# A nanobody on the strand face of a YokE-like PH domain

The surface covered by this nanobody consists mainly of β-strands and their adjoining loops, with aromatic, aliphatic and charged side chains lying close together. It belongs to a YokE-like PH domain-containing protein from Bacillaceae. Nothing here has been measured: every structure and every outcome is a computational prediction.

Target sequence: MEPLAKQRCIQIKQEIGLIEKKTVETSFDLLIDKDSIIAKDERFPIKSILDISYRLKEEKAIGYLYLHTTKGVRTFHIRSEPHLFIDVFKKLRRETTEFE

Starting nanobody: QVQLVEYGGGSVQAGGYLRLSCVASGSVSSIVLMGWYRQAPGKERELVASIFDEGRTIYADSVKGRFTISRDNAKNTVYLQMNSLKPEDTAVYYCAALTDYRPSPLYWGQGTQVTVSS

Residues are numbered sequentially along each chain, without an antibody numbering scheme. Each variant is compared with the parent sequence, meaning the best design up to that point, and all changes are in the binder.

In the starting model, V32 and L33 of the binder's CDR1 lie against target R55 and H68, respectively. CDR2 faces target L50, D51, R55 and H68, while CDR3 reaches target Y64, Y66 and T75. The framework also takes part, with Y37 against target G72, E44 paired with target K71, and L47 against target L50 and T70.

## The central strands and the CDR2 edge

The first variant, L98E in CDR3, is predicted to bind much more weakly. The leucine rests on the ring of target Y66, and with glutamate the complex can no longer be modelled with confidence. A likely reason is the cost of burying a charge where a nonpolar side chain fits.

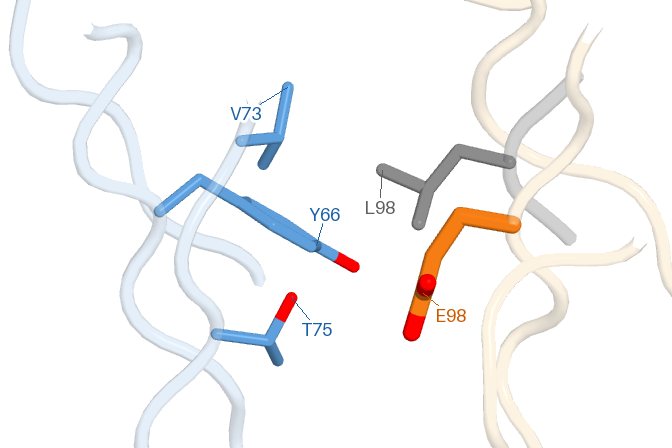
L98E near target Y66, V73 and T75, with the old side chain in gray, the new one in orange and target residues in blue. Each close-up shows one of several predicted models, with close polar atoms joined by dashes; only those that persist from model to model count as bonds in the text.

F52Y and Y59F, both in CDR2, together leave the ranking essentially unchanged. The phenylalanine at binder position 52 lies against target H68. Tyrosine keeps that contact, reaches target S53, and hydrogen-bonds to target D51, S53 and H68. Either residue at position 59 only grazes target L50. The new bonds may simply repay the cost of removing water from these polar groups.

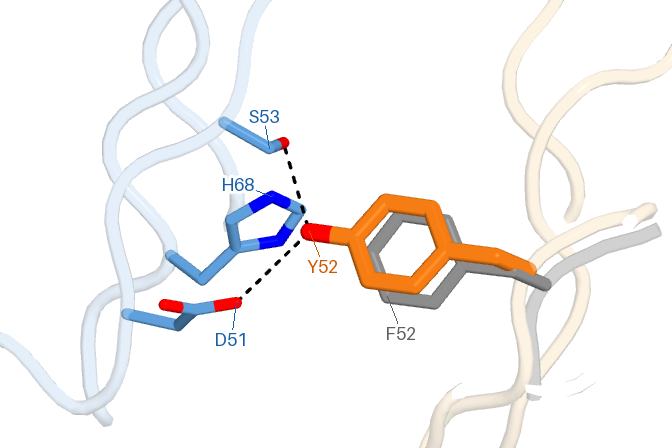
F52Y with target D51, S53 and H68.

The CDR2 change I58V is expected to hurt. Isoleucine spans target L50, D51 and H68, whereas the valine variant has no reliable placement on the target. Valine is shorter by just one methyl group, which suggests that this site needs to be well filled.

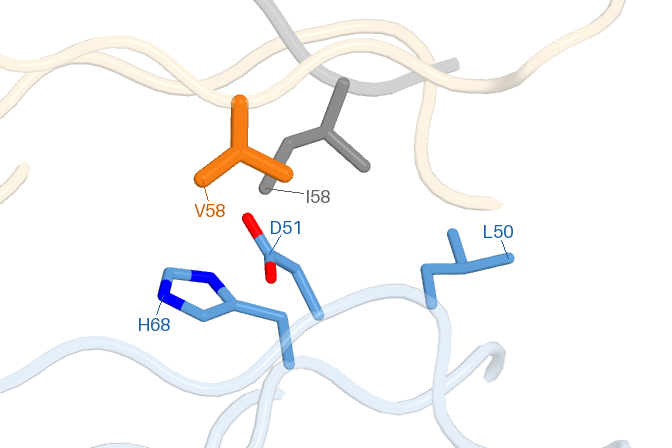
I58V with target L50, D51 and H68.

With F52L, the nanobody is predicted to bind more tightly. Leucine retains the contact with target H68. Nearby, binder R56 gains a hydrogen bond to the backbone of target I52, although binder V32 loses its contact with target R55. The smaller side chain may let CDR2 settle against the strand. This variant becomes the parent sequence.

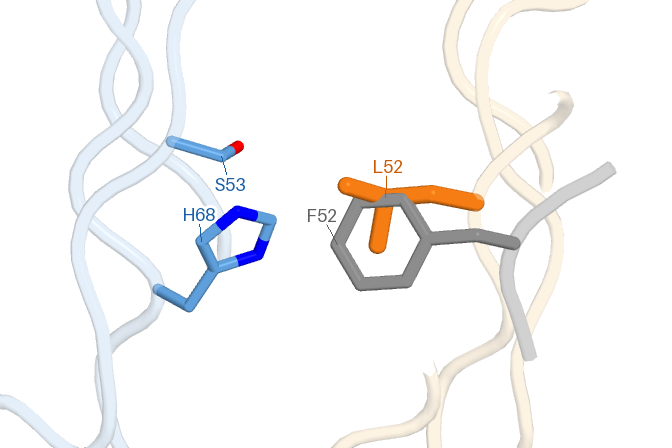
F52L with target S53 and H68.

Combining I58V with Y101T in CDR3 gives a variant that ranks far lower. Its binding mode is again uncertain, so no new contacts can be assigned. Binder Y101 has no persistent partner in the parent sequence. Shortening I58 is the natural suspect, given its earlier result, but the threonine's share cannot be separated.

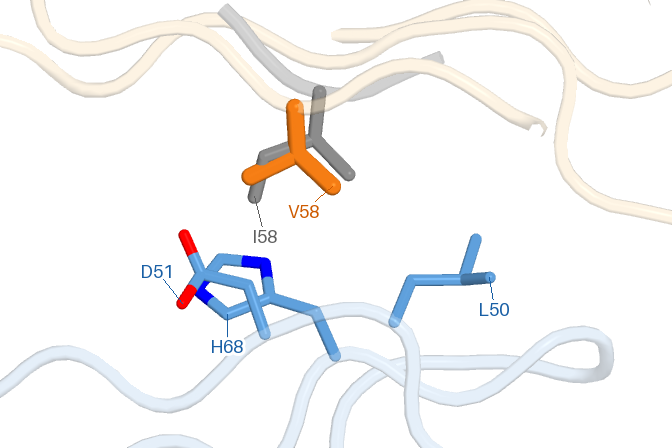
I58V with target L50, D51 and H68.

## CDR3 and CDR1 around the target's tyrosines

R102L in CDR3 is inferior by the score. The arginine makes no lasting contact, while leucine lies against target Y64 and H77, and binder V32 returns to target R55. These added contacts do not explain the decline.

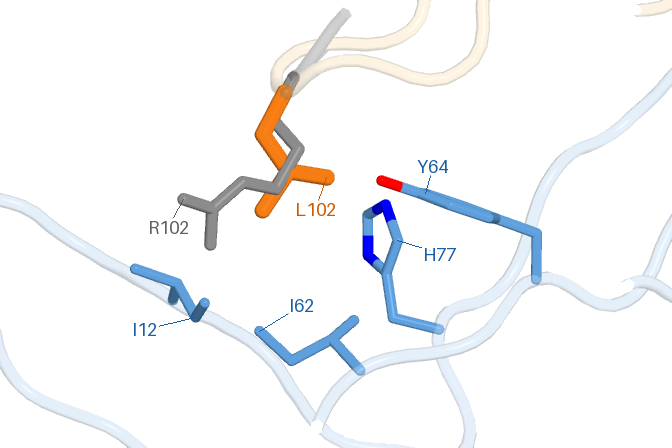
R102L with target I62, Y64 and H77.

The next variant joins L33I in CDR1 to D100E, Y101T and S104P in CDR3, and the set is computed to be favorable. Leucine 33 touches target V73 in the parent sequence, and isoleucine adds target Y66. Aspartate 100 has a salt bridge to target K57 and a backbone hydrogen bond to target Y64. The longer glutamate keeps both, adds a salt bridge to target R55, and lies along the Y64 ring.

Proline 104 turns serine's marginal contact with target T75 into close packing, position 101 stays uninvolved, and binder V32 regains target R55. No single change can be credited, and all four pass into the new parent sequence.

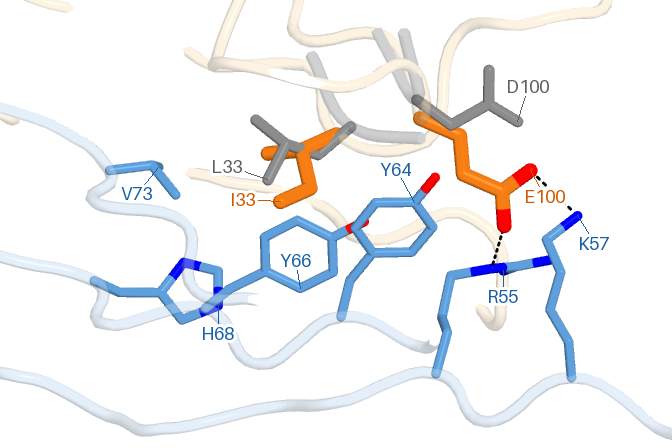
D100E and L33I with target R55, K57, Y64, Y66 and V73.

V28I in CDR1, paired with R102L, is computed to be about neutral. Neither residue at position 28 engages the target. Arginine 102 now brushes target Y64 and H77, and leucine makes firmer contact with H77 alone, to no evident benefit.

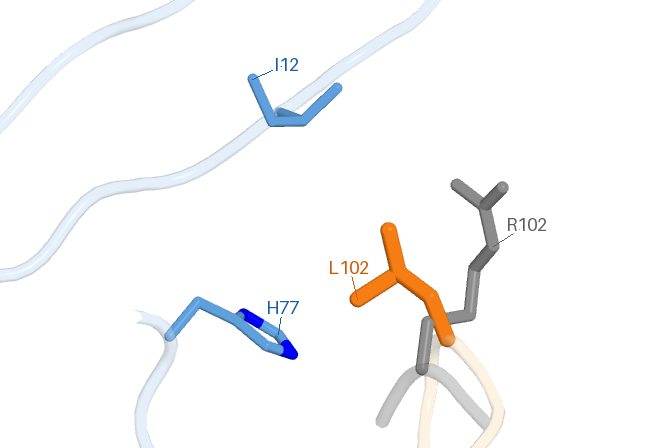
R102L with target I12 and H77.

Truncating the same arginine, R102A, also ranks level with the parent sequence. Alanine gives up the faint contacts with target Y64 and H77, so the arginine appears to contribute little.

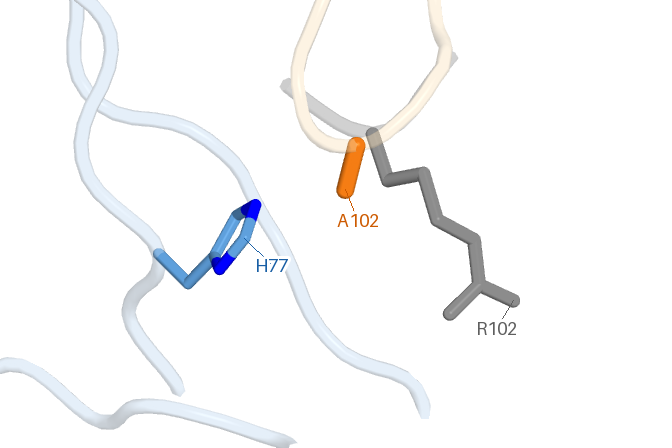
R102A with target H77.

The CDR3 pair T101I and P104G is expected neither to help nor to hurt. Position 101 has no stable partner with either side chain, and glycine loses the proline's contact with target T75. That contact seems dispensable here, unless the isoleucine somehow compensates.

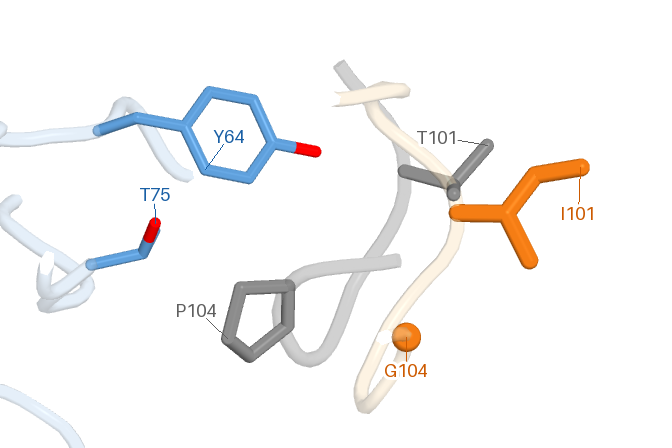
P104G and T101I with target Y64 and T75.

For E100A, predicted binding is much weaker. Alanine only skims target R55 and Y64. The salt bridges to target R55 and K57 disappear, along with the packing and backbone hydrogen bond at Y64. This single change points to the glutamate as an anchor, with a carboxylate suited to the two basic residues and a stem that can rest on the ring.

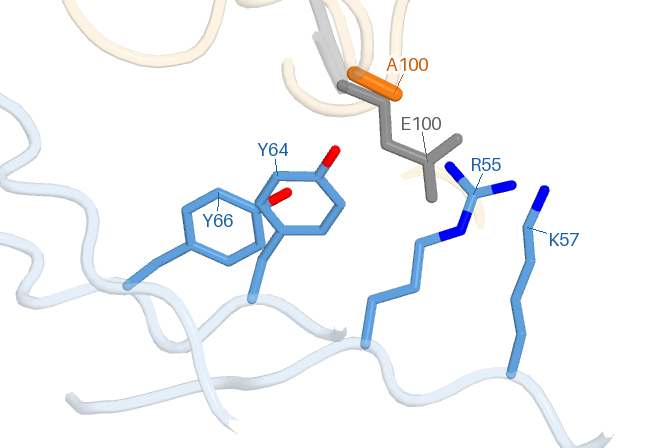
E100A with target R55, K57 and Y64.

## The CDR2 edge and the CDR3 rim

R56I in CDR2 and R102E in CDR3 are together computed to be strongly unfavorable. Isoleucine can replace neither the arginine's salt bridge to target D51 nor its hydrogen bond to the target I52 backbone. Glutamate 102 keeps only a slight contact with target H77, and binder V32 leaves target R55. Since alanine is tolerated at position 102, the loss of R56 is the likelier cause, though the new negative charge may contribute.

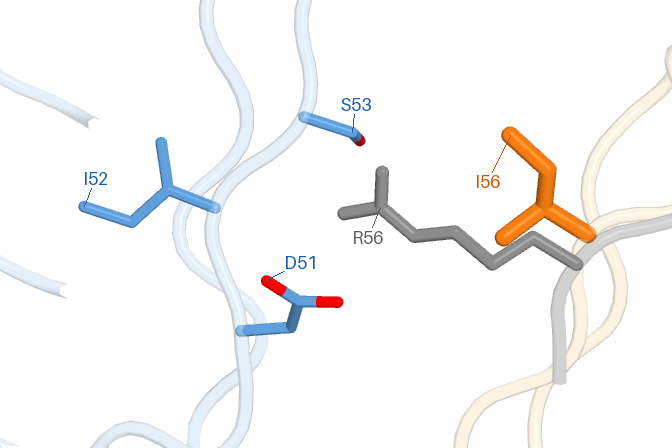
R56I with target D51, I52 and S53.

The CDR2 variant with L52V and Y59W ranks far below the parent sequence. Position 52 makes only glancing contact with target S53 and H68 before and after, as does position 59 with target L50. The contacts offer no explanation, and either change could be responsible.

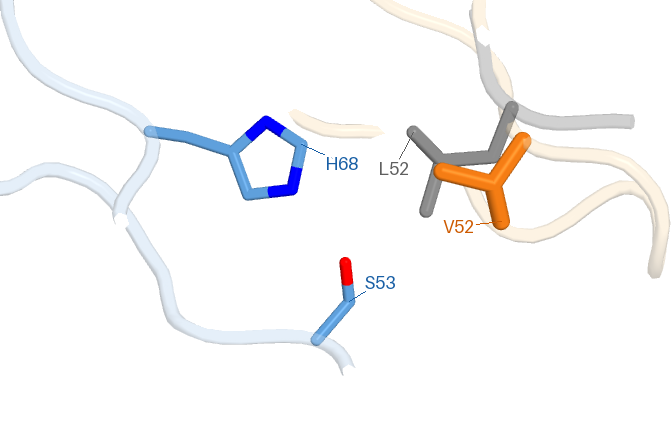
L52V with target S53 and H68.

R102L with P105E, both in CDR3, is superior by the score. Where arginine brushes target Y64 and H77, leucine now nestles against both and against target I62. Neither residue at position 105 holds a contact. Binder V32 shifts from target R55 to Y66, and binder L47 loses target L50. Binder E100 gains packing against target R55 and a hydrogen bond to Y66, giving up its backbone bond to Y64.

R102L brings no gain in its earlier settings, so replacing the proline may let the loop seat the leucine better, although P105E is not tested alone. Both changes are carried forward.

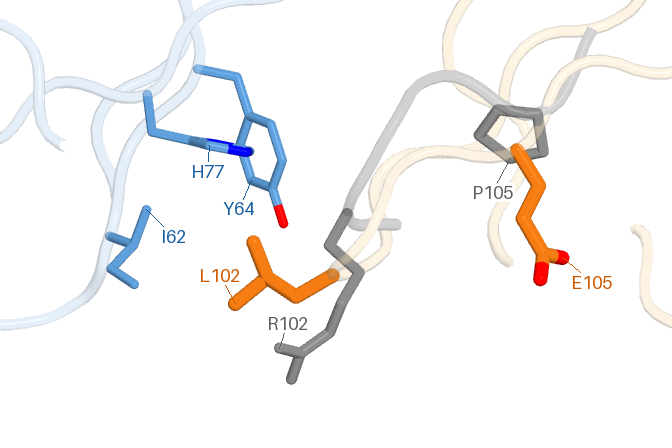
R102L and P105E with target I62, Y64 and H77.

## Across the three loops

D53E in CDR2, combined with T101F in CDR3, is expected to hurt substantially. Either acid at position 53 pairs with target R55. Threonine 101 now has a backbone hydrogen bond to target Y64, which phenylalanine reduces to a light touch, while binder E100 recovers its own bond there. Binder V32 and E100 lose their contacts with target Y66, and binder I33 loses target V73. Either larger side chain could be displacing the loops.

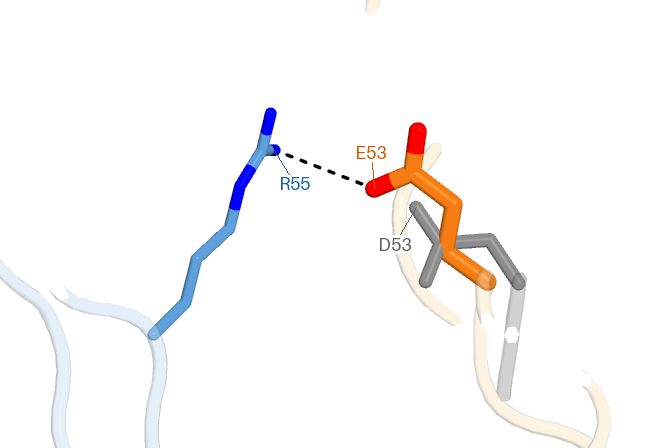
D53E with target R55.

A variant carrying I58Y and P104S ranks lower. Tyrosine 58 stays against target D51 and H68 and hydrogen-bonds to D51, but loses the isoleucine's contact with target L50. Serine 104 keeps target T75 and drops H77, which the proline now also reaches. Binder R56 loses its bond to the target I52 backbone, while binder E100 regains its backbone bond to target Y64. The new polar contacts apparently fail to offset the losses.

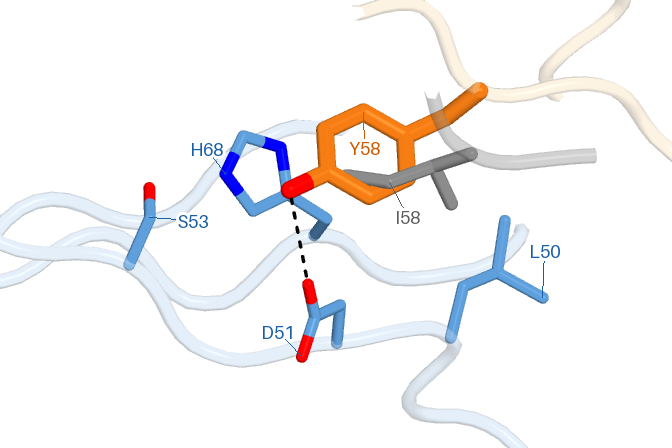
I58Y with target L50, D51 and H68.

V32I in CDR1, together with L52Y, D53N and Y59R in CDR2, is predicted to bind far more weakly, and no trustworthy arrangement of the complex emerges. In the parent sequence these positions respectively contact target Y66, contact H68, pair with R55 and graze L50. Neutralizing binder D53 while adding bulk and positive charge plausibly disrupts the fit, but the four effects cannot be told apart.

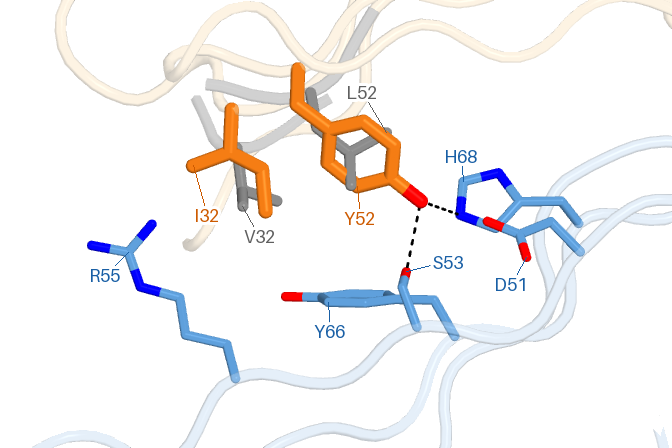
L52Y and V32I with target R55, Y66 and H68.

Restoring the starting CDR1 residue with I33L is markedly inferior by the score. Isoleucine sits against target Y66, H68 and V73, whereas leucine loses Y66 and hardly reaches the other two. Binder L102 also slips off target I62. The two side chains are isomers, so the preference in this parent sequence probably reflects the shape of the β-branched isoleucine.

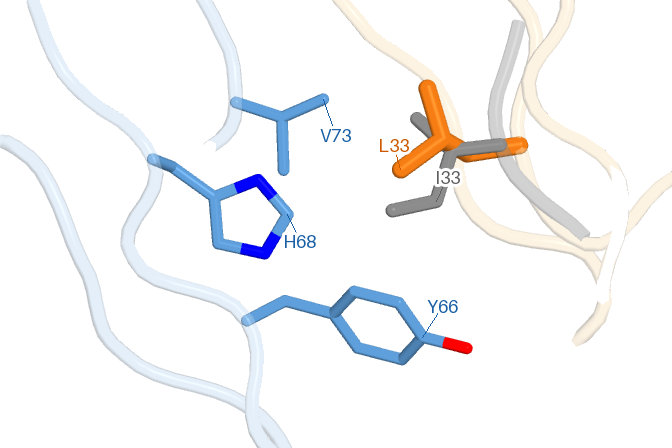
I33L with target Y66, H68 and V73.

The combination of R56Y, E100D, L102P and P104N ranks much lower. Tyrosine 56 offers a hydrogen bond to target D51 in place of the arginine's salt bridge and its bond to the target I52 backbone. Aspartate 100 retains only target Y64, through packing and a backbone bond, and loses R55, K57 and Y66. Proline 102 leaves the leucine's patch, and asparagine 104 keeps target T75 but not H77.

Binder L106 gains target G72, but binder V32, I33 and L52 lose target Y66, V73 and H68, respectively. The missing salt bridges are a plausible cause among many simultaneous losses.

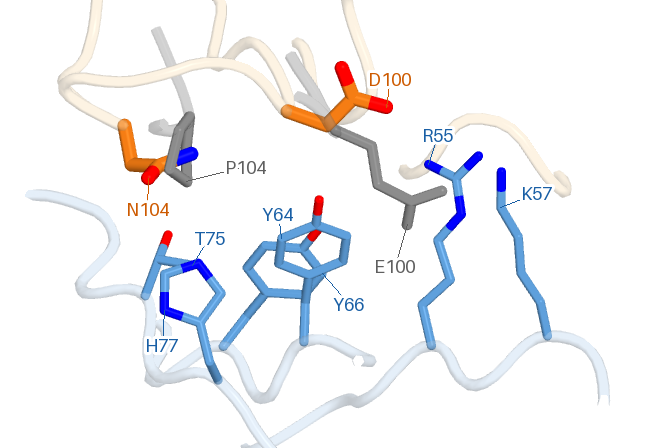
E100D and P104N with target R55, K57, Y64 and T75.

## The whole interface

The best design carries L33I, F52L, D100E, Y101T, R102L, S104P and P105E. It ranks far above the starting nanobody, and its interface is modelled with confidence.

Final nanobody: QVQLVEYGGGSVQAGGYLRLSCVASGSVSSIVIMGWYRQAPGKERELVASILDEGRTIYADSVKGRFTISRDNAKNTVYLQMNSLKPEDTAVYYCAALTETLPPELYWGQGTQVTVSS

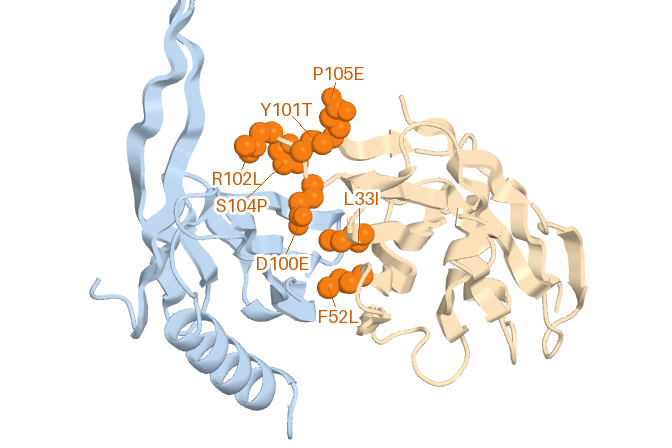
The final complex, with the target in pale blue, the binder in pale orange and side chains that differ from the start as orange spheres.

The predictions favor a closely fitted nonpolar center. Binder I33 and L98 cover target Y66 and V73, while binder I33, L52 and I58 surround target H68, with I58 extending to L50. Complementary charges flank this center: binder E100 meets target R55 and K57, binder D53 meets R55, and binder R56 meets D51. The framework contacts with target T70, K71 and G72 persist but are untested. At the rim, leucine 102 suits target I62, Y64 and H77 only in the context that includes E105, and positions 101 and 104 tolerate some variation.

The predictions argue against a negative charge at binder position 98, valine at 58, alanine at 100 and, in the final context, leucine at 33. Variants that replace R56 or D53 also fare poorly, though always alongside other changes. Added hydrogen bonds or contacts do not by themselves secure a better rank, and the favored designs preserve both the central fit and the charge pairs around it.